# Mutating a Minibinder Against a Glyoxalase

The binder covers a patch of loops, helix faces and short stretches of strand on a glyoxalase from unclassified Paracoccaceae. This surface mixes exposed backbone and polar side chains with prolines and phenylalanines.

Target sequence, possibly a single domain: MRLDHIQLAIPQDSEDTCREFWVHCLQFKEIEKPENLKLRGGAWFHKEAVEIHLGVETPFFAAKKAHPGIAVKDIHALAGHLEQQGFSVIWDTALPDRDRFFTTDPVGNRIEFLGDT

Starting minibinder, 92 residues: GKSFLEEIVELLEKAVAKGATVNKLLQILAQKFNENRSDDEKEAKRQVTFFSRVINAFSKLRRENGDDAAAALRLFRRLMAEYEAEVAEEDQ

Here is the predicted structure of the unmutated complex.
């Protein structure tokens, strides 16, 4: 088995704001949705082995604990880039052998980034 | 005591005074709206609809006018006043 994608909930009409985070800041590429799914709103993004689907949910609430964990090659470069773009970066030391930090996307979804082991 | 939206305005004012970016204001807003979901389904939907409107307005402002947190705060105050007027009219 392999992970195919992670879906995150977003509010109605927030796709462009989310693109600023996933596409412009994180350099994900947007995938065209199948024609029959375009009327639902949302957006699909891909980078390397990571595929993220944003789905519109009404009413929208970000999960308090549930979140994706994404491994990255140069976690410190990513953290610096996110801070330069004005996003919060909250480092965590709970994992003794692995660097990680948390951020939020523009709609409040919690995102975890981890350095490679 | 202060209303939920007035508490948000105070947090945004403090953040702007400290040189926050529009992205930081969005993260403050997102956190506060997610923490303060109303138990009333009608009001919760109103809150989420308003939050979505603010997100889109801030994103548009940043694209068109650059990273101007003071302008974003002024925009938030205008959107808040419009929202409060809409709620008062609906509840008549």
């Amino acid at each position: 088995m392999r992970l195919d994608h992670i879906q995150l909930a977003i509010p109605q009409d927030s796709e462009d704001t989310c693109r600023e985070f996933w596409v412009h800041c994180l350099q994900f590429k947007e995938i065209e949705k199948p024609e029959n799914l375009k009327l639902r709103g949302g957006a699909w993004f891909h980078k390397e082995a990571v595929e993220i689907h944003l789905g519109v949910e009404t009413p929208f609430f970000a999960a308090k604990k549930a979140h994706p964990g994404i491994a990255v090659k140069d976690i410190h470069a990513l953290a610096g880039h996110l801070e330069q773009q004005g996003f919060s970066v909250i480092w965590d030391t709970a994992l003794p052998d692995r660097d990680r930090f948390f951020t939020t996307d523009p709609v409040g979804n919690r995102i975890e980034f981890l350095g490679d082991t | 005591g202060k209303s939920f939206l007035e508490e948000i305005v105070e947090l945004l004012e403090k953040a702007v005074a400290k040189g926050a970016t529009v992205n930081k204001l969005l993260q403050i807003l997102a956190q506060k709206f997610n923490e303060n979901r109303s138990d009333d389904e009608k009001e919760a939907k109103r809150q989420v609809t308003f939050f979505s409107r603010v997100i889109n307005a801030f994103s548009k402002l940043r694209r068109e006018n650059g990273d101007d947190a003071a302008a974003a705060l002024r925009l938030f105050r205008r959107l808040m006043a419009e929202y409060e007027a809409e709620v008062a009219e609906e509840d008549q």

Structures and effects alike are computed here, with nothing measured in a laboratory. Each mutant is built from, and compared with, the best design so far, called the parent sequence.

## 1. L26W and R62Y

With L26W and R62Y together, the predicted effect is negative. In the parent sequence, L26 on helix 2 grazes target P106, and R62 on helix 3 forms a salt bridge with target E20. Tryptophan adds bulk and tyrosine removes the charge, but the mutant cannot be placed reliably, and either could be responsible.

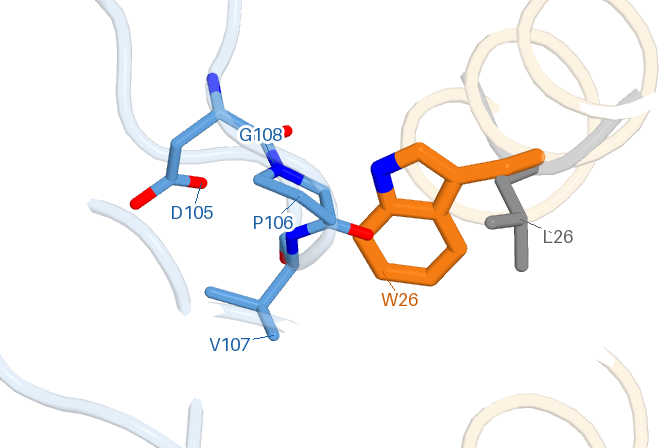
L26W, overlaid on the earlier pose near target P106 and V107, with the old side chain gray, the new one orange and target residues blue. Each close-up shows one of several predicted models, with close polar atoms joined by dashes; some don't hold up in repeat predictions, and the text doesn't count them.

## 2. K24R

K24R, on helix 2, outperforms the parent sequence in silico. Both residues are positively charged and make the same backbone-to-backbone hydrogen bond with target G86. Elsewhere, binder Q27 gains a hydrogen bond to target T103, while binder R63 loses its salt bridge with target E20. The benefit may therefore be indirect. K24R is carried forward.

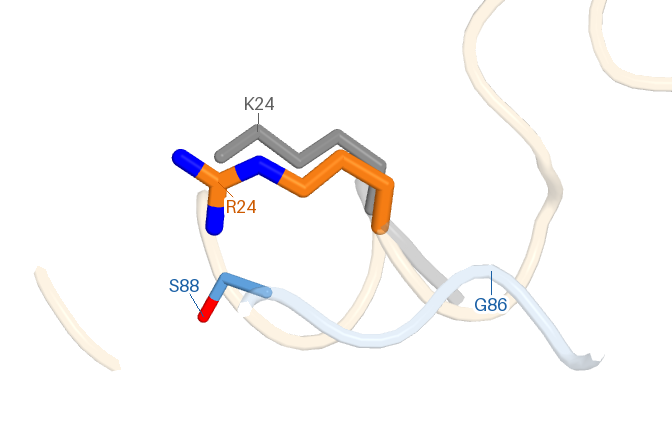
K24R beside target G86 and S88.

## 3. N23L

The modelled interface deteriorates with N23L, on helix 2. Asparagine hydrogen-bonds to the backbone of target Q85 and rests against G86 and F87. Leucine cannot make that side-chain bond and lies against target E20 and P106 instead. The pose shifts and binder T21 loses its hold on target G86, suggesting that N23 helps set the helix's position.

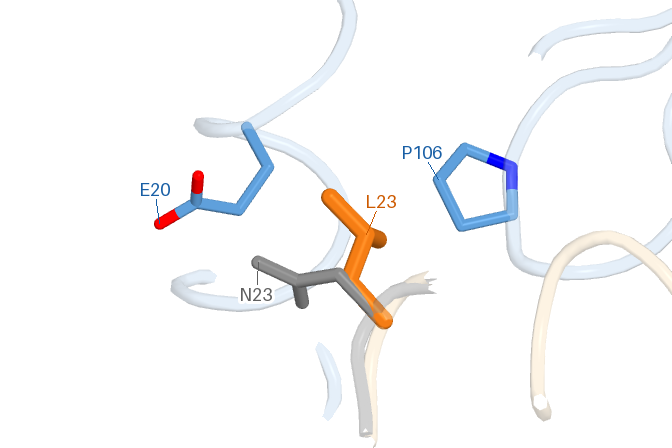
N23L near target E20 and P106, with the old binder overlaid on the new pose.

## 4. N34A

N34A is expected to hurt. In the parent sequence, this helix 2 asparagine sits against target A62 and hydrogen-bonds to its backbone. Alanine only brushes target A62 and K64, and the missing bond is a likely cause of the decline.

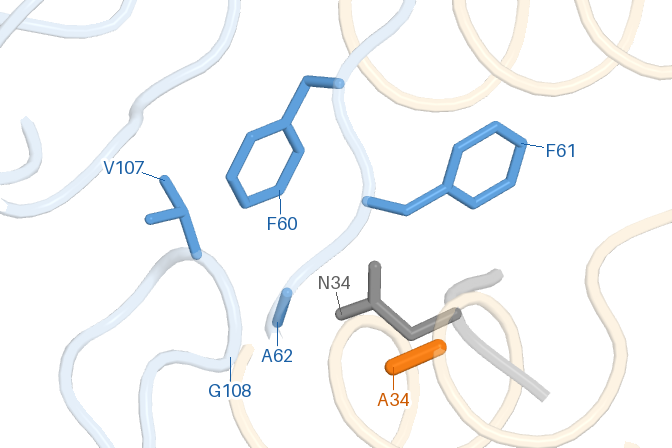
N34A near target F61, A62 and V107.

## 5. N34D

For N34D, the predicted effect is strongly negative. Aspartate resembles asparagine in shape, but carries a negative charge and has no side-chain hydrogen bond donor. The backbone of target A62 may need that donor, although this mutant yields no trustworthy pose in which to check.

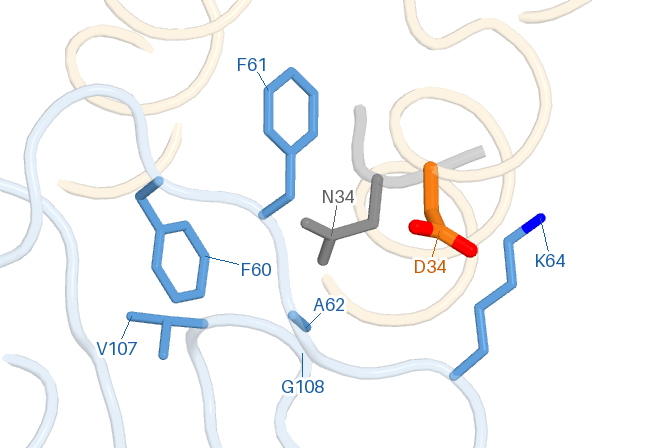
N34D near target A62, K64 and V107.

## 6. T21L

The modelled interface improves greatly with T21L, in the loop before helix 2. Threonine touches target G86 and hydrogen-bonds to its backbone, whereas leucine keeps only the packing. On helix 3, N56 and R62 gain hydrogen bonds to target T17 and Q85, respectively, while V48 loses contact with target P59. The binder may be settling differently, since the local contacts do not explain so large a gain. T21L joins the parent sequence.

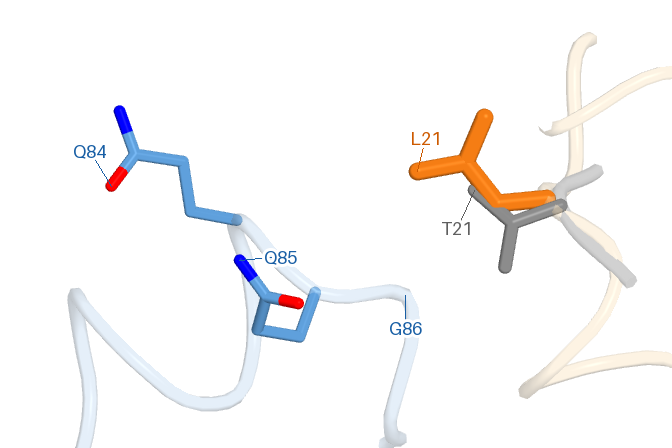
T21L beside target Q84, Q85 and G86.

## 7. Q27R and S38Y

The pair Q27R and S38Y underperforms badly in silico, leaving no dependable pose. Q27, on helix 2, lies against target F87 and hydrogen-bonds to S88, T103 and T104, while binder loop residue S38 has no lasting contact. Long, charged arginine plausibly disrupts the glutamine's network, but the tyrosine may also contribute.

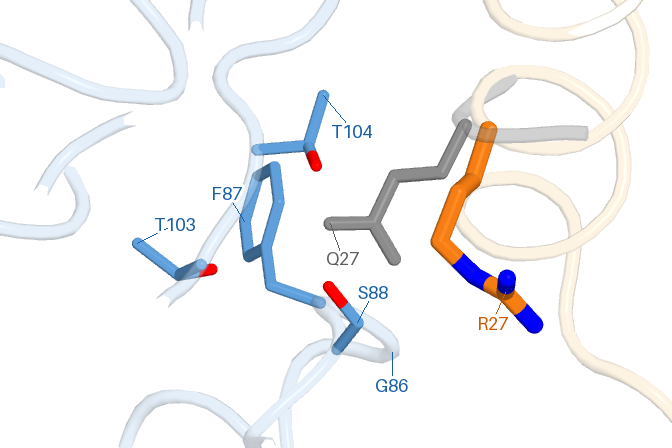
Q27R among target F87, S88, T103 and T104.

## 8. S59A

S59A, on helix 3, has a negative predicted effect. The serine hydrogen-bonds to target T17, which alanine, lacking a hydroxyl, scarcely reaches. Binder N56 and R62 also lose their bonds to target T17 and Q85. New packing against target P106 and P59 apparently fails to compensate.

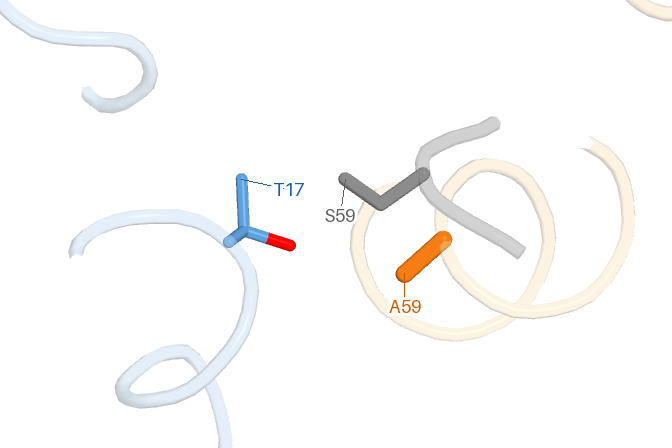
S59A beside target T17.

## 9. N23D and N34V

Combining N23D and N34V is expected to hurt severely. Both helix 2 asparagines bond to target backbone in the parent sequence: N23 at Q85, and N34 at A62 and now V107. Neither replacement side chain can donate a hydrogen bond, which may explain why no convincing pose emerges. Their separate effects are unknown.

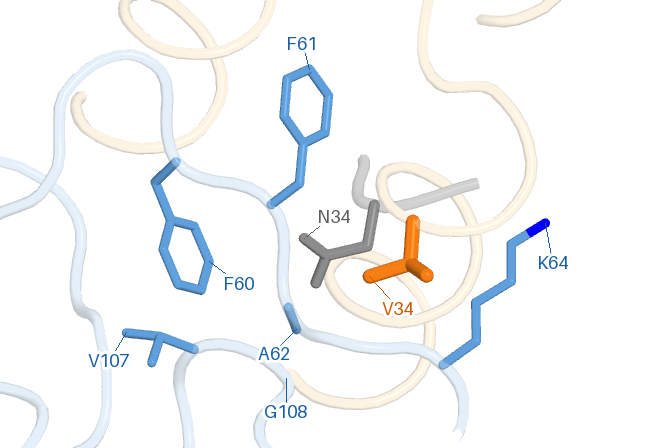
N34V near target F61, A62 and V107.

## 10. A44L and V48Q

With A44L and V48Q, both on helix 3, the modelled interface improves. A44 has no persistent contact, and V48 only skims target P11 and F60. Leucine now reaches the nonpolar rings of target P59 and F61, while glutamine lies against P59 and F60 and hydrogen-bonds to the F60 backbone. The longer side chains appear to engage this loop more fully, though the credit cannot be divided. Both mutations are kept.

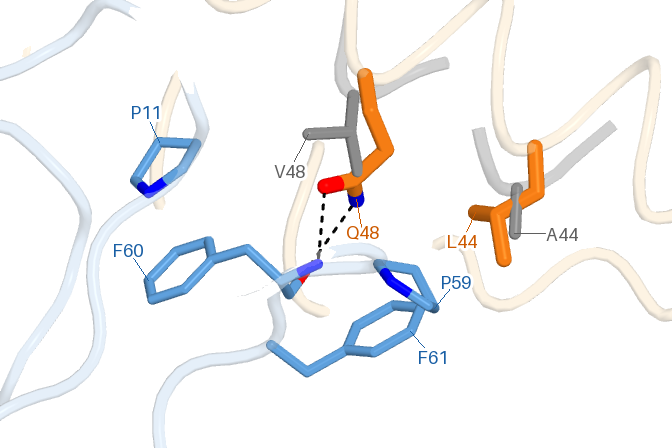
V48Q and A44L near target P59, F60 and F61.

## 11. I55L

The predicted effect of I55L, on helix 3, is neutral. Leucine keeps isoleucine's packing and backbone hydrogen bond with target T17 but loses contact with S14, while binder S59 gains a bond to target E20. Either hydrophobic isomer seems acceptable, and the parent sequence retains isoleucine.

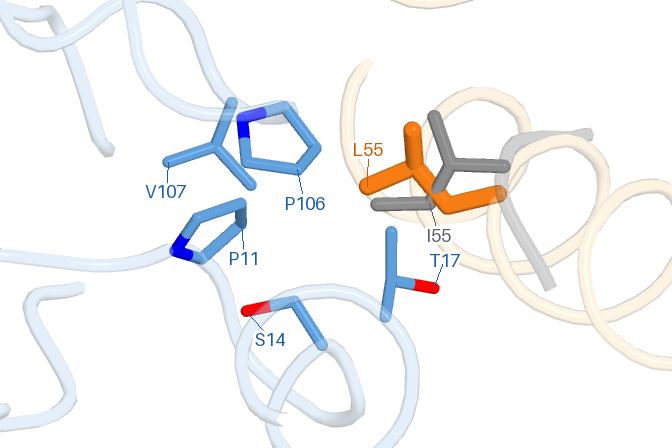
I55L near target S14, T17 and V107.

## 12. R74A

R74A performs about as well as the parent sequence in silico. Neither residue at this helix 4 position makes a stable target contact. Binder R37 comes close to the similarly charged target K64, with no evident net cost. The mutation is not kept.

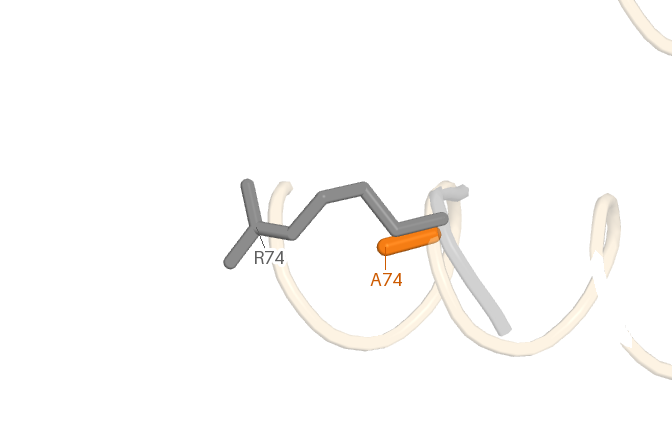
R74A, with no target residue close enough to draw.

## 13. E35D

E35D leaves the modelled interface essentially as good as before. It shortens an acidic helix 2 side chain, and neither version consistently touches the target. Binder R63 gains packing against target E20 without a clear benefit, so the parent sequence stands.

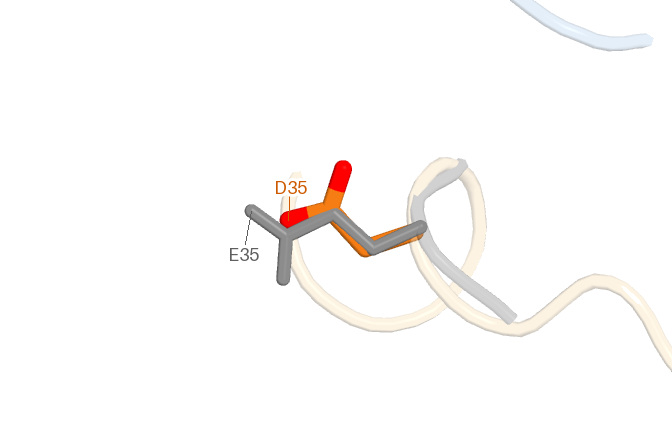
E35D, with no target residue near enough to show.

## 14. Q27D

The modelled interface deteriorates sharply with Q27D. Glutamine's hydrogen bonds to target S88, T103 and T104 disappear, along with its packing on F87, and aspartate makes only glancing contact with S88 and T104. Binder R24 and Q48 also lose packing on target S88 and P59, respectively. The site probably needs both glutamine's reach and its neutral amide, which donates and accepts hydrogen bonds.

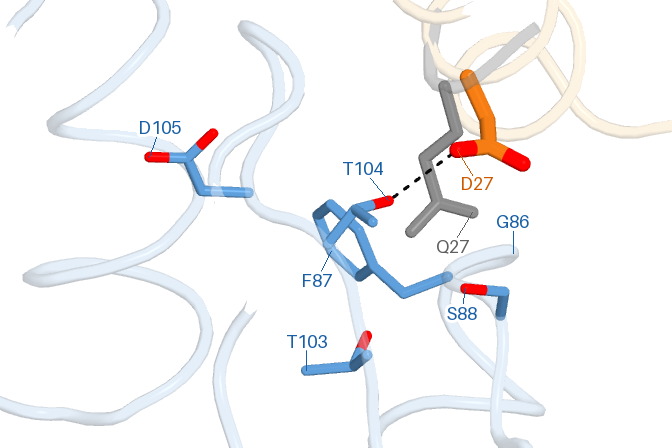
Q27D among target F87, S88, T103 and T104.

## 15. N34F

N34F underperforms in silico. Phenylalanine finds an aromatic partner in target F61 but gives up asparagine's hydrogen bonds to the backbone of A62 and V107. As with alanine and aspartate here, losing the amide is the likely problem.

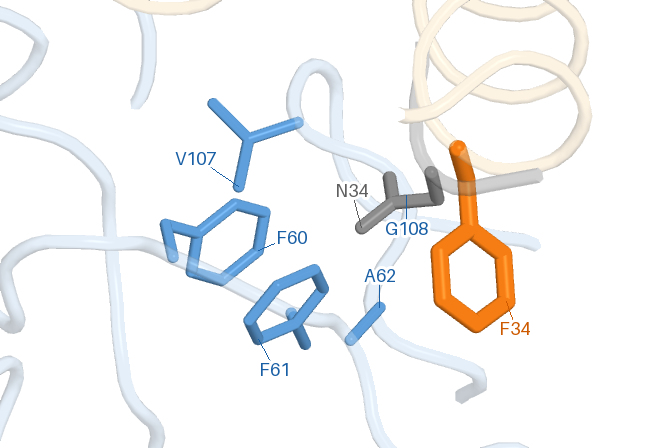
N34F near target F61, A62 and V107.

## 16. R24L and Q27E

Together, R24L and Q27E have a strongly negative predicted effect. Leucine preserves the backbone bond to target G86 but loses arginine's packing on S88. Glutamate matches glutamine's length, yet bonds only to target S88, leaving T103, T104 and F87. This fits a need for the amide at position 27, although neither mutation is tested alone.

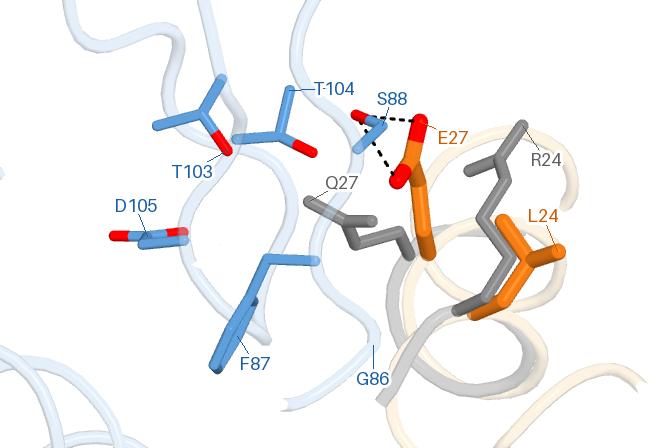
Q27E and R24L near target G86, S88, T103 and T104.

## What the target wants

The best design carries T21L, K24R, A44L and V48Q, and far outperforms the starting design in silico, with a confidently modelled interface.

Final sequence: GKSFLEEIVELLEKAVAKGALVNRLLQILAQKFNENRSDDEKELKRQQTFFSRVINAFSKLRRENGDDAAAALRLFRRLMAEYEAEVAEEDQ

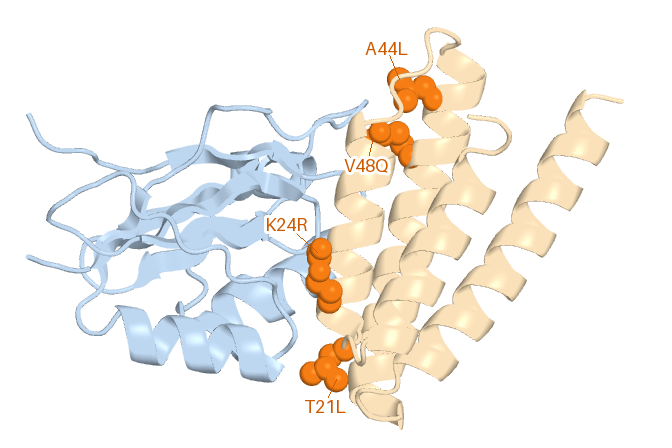
The final complex, with the target pale blue, the binder pale orange and side chains that differ from the start as orange spheres.

The predictions favor three neutral amides on binder helix 2: N23 for the backbone of target Q85, Q27 for target S88, T103 and T104, and N34 for the backbone of target A62 and V107. Beside target G86, they prefer leucine to threonine at binder position 21 and arginine to lysine at 24.

On helix 3, they favor L44 and Q48 together against the target's P59–F61 loop. Target T17 is best met by a hydroxyl at binder position 59 and either isoleucine or leucine at 55. Binder positions 35 and 74, which lack steady contacts, tolerate the changes tried.

The predictions argue against acidic residues at binder positions 27 and 34, against trading the amides at 23 and 34 for nonpolar groups, and against combining large aromatics at 26 and 62. Above all, they favor preserving the side chains that hydrogen-bond to this target's exposed backbone.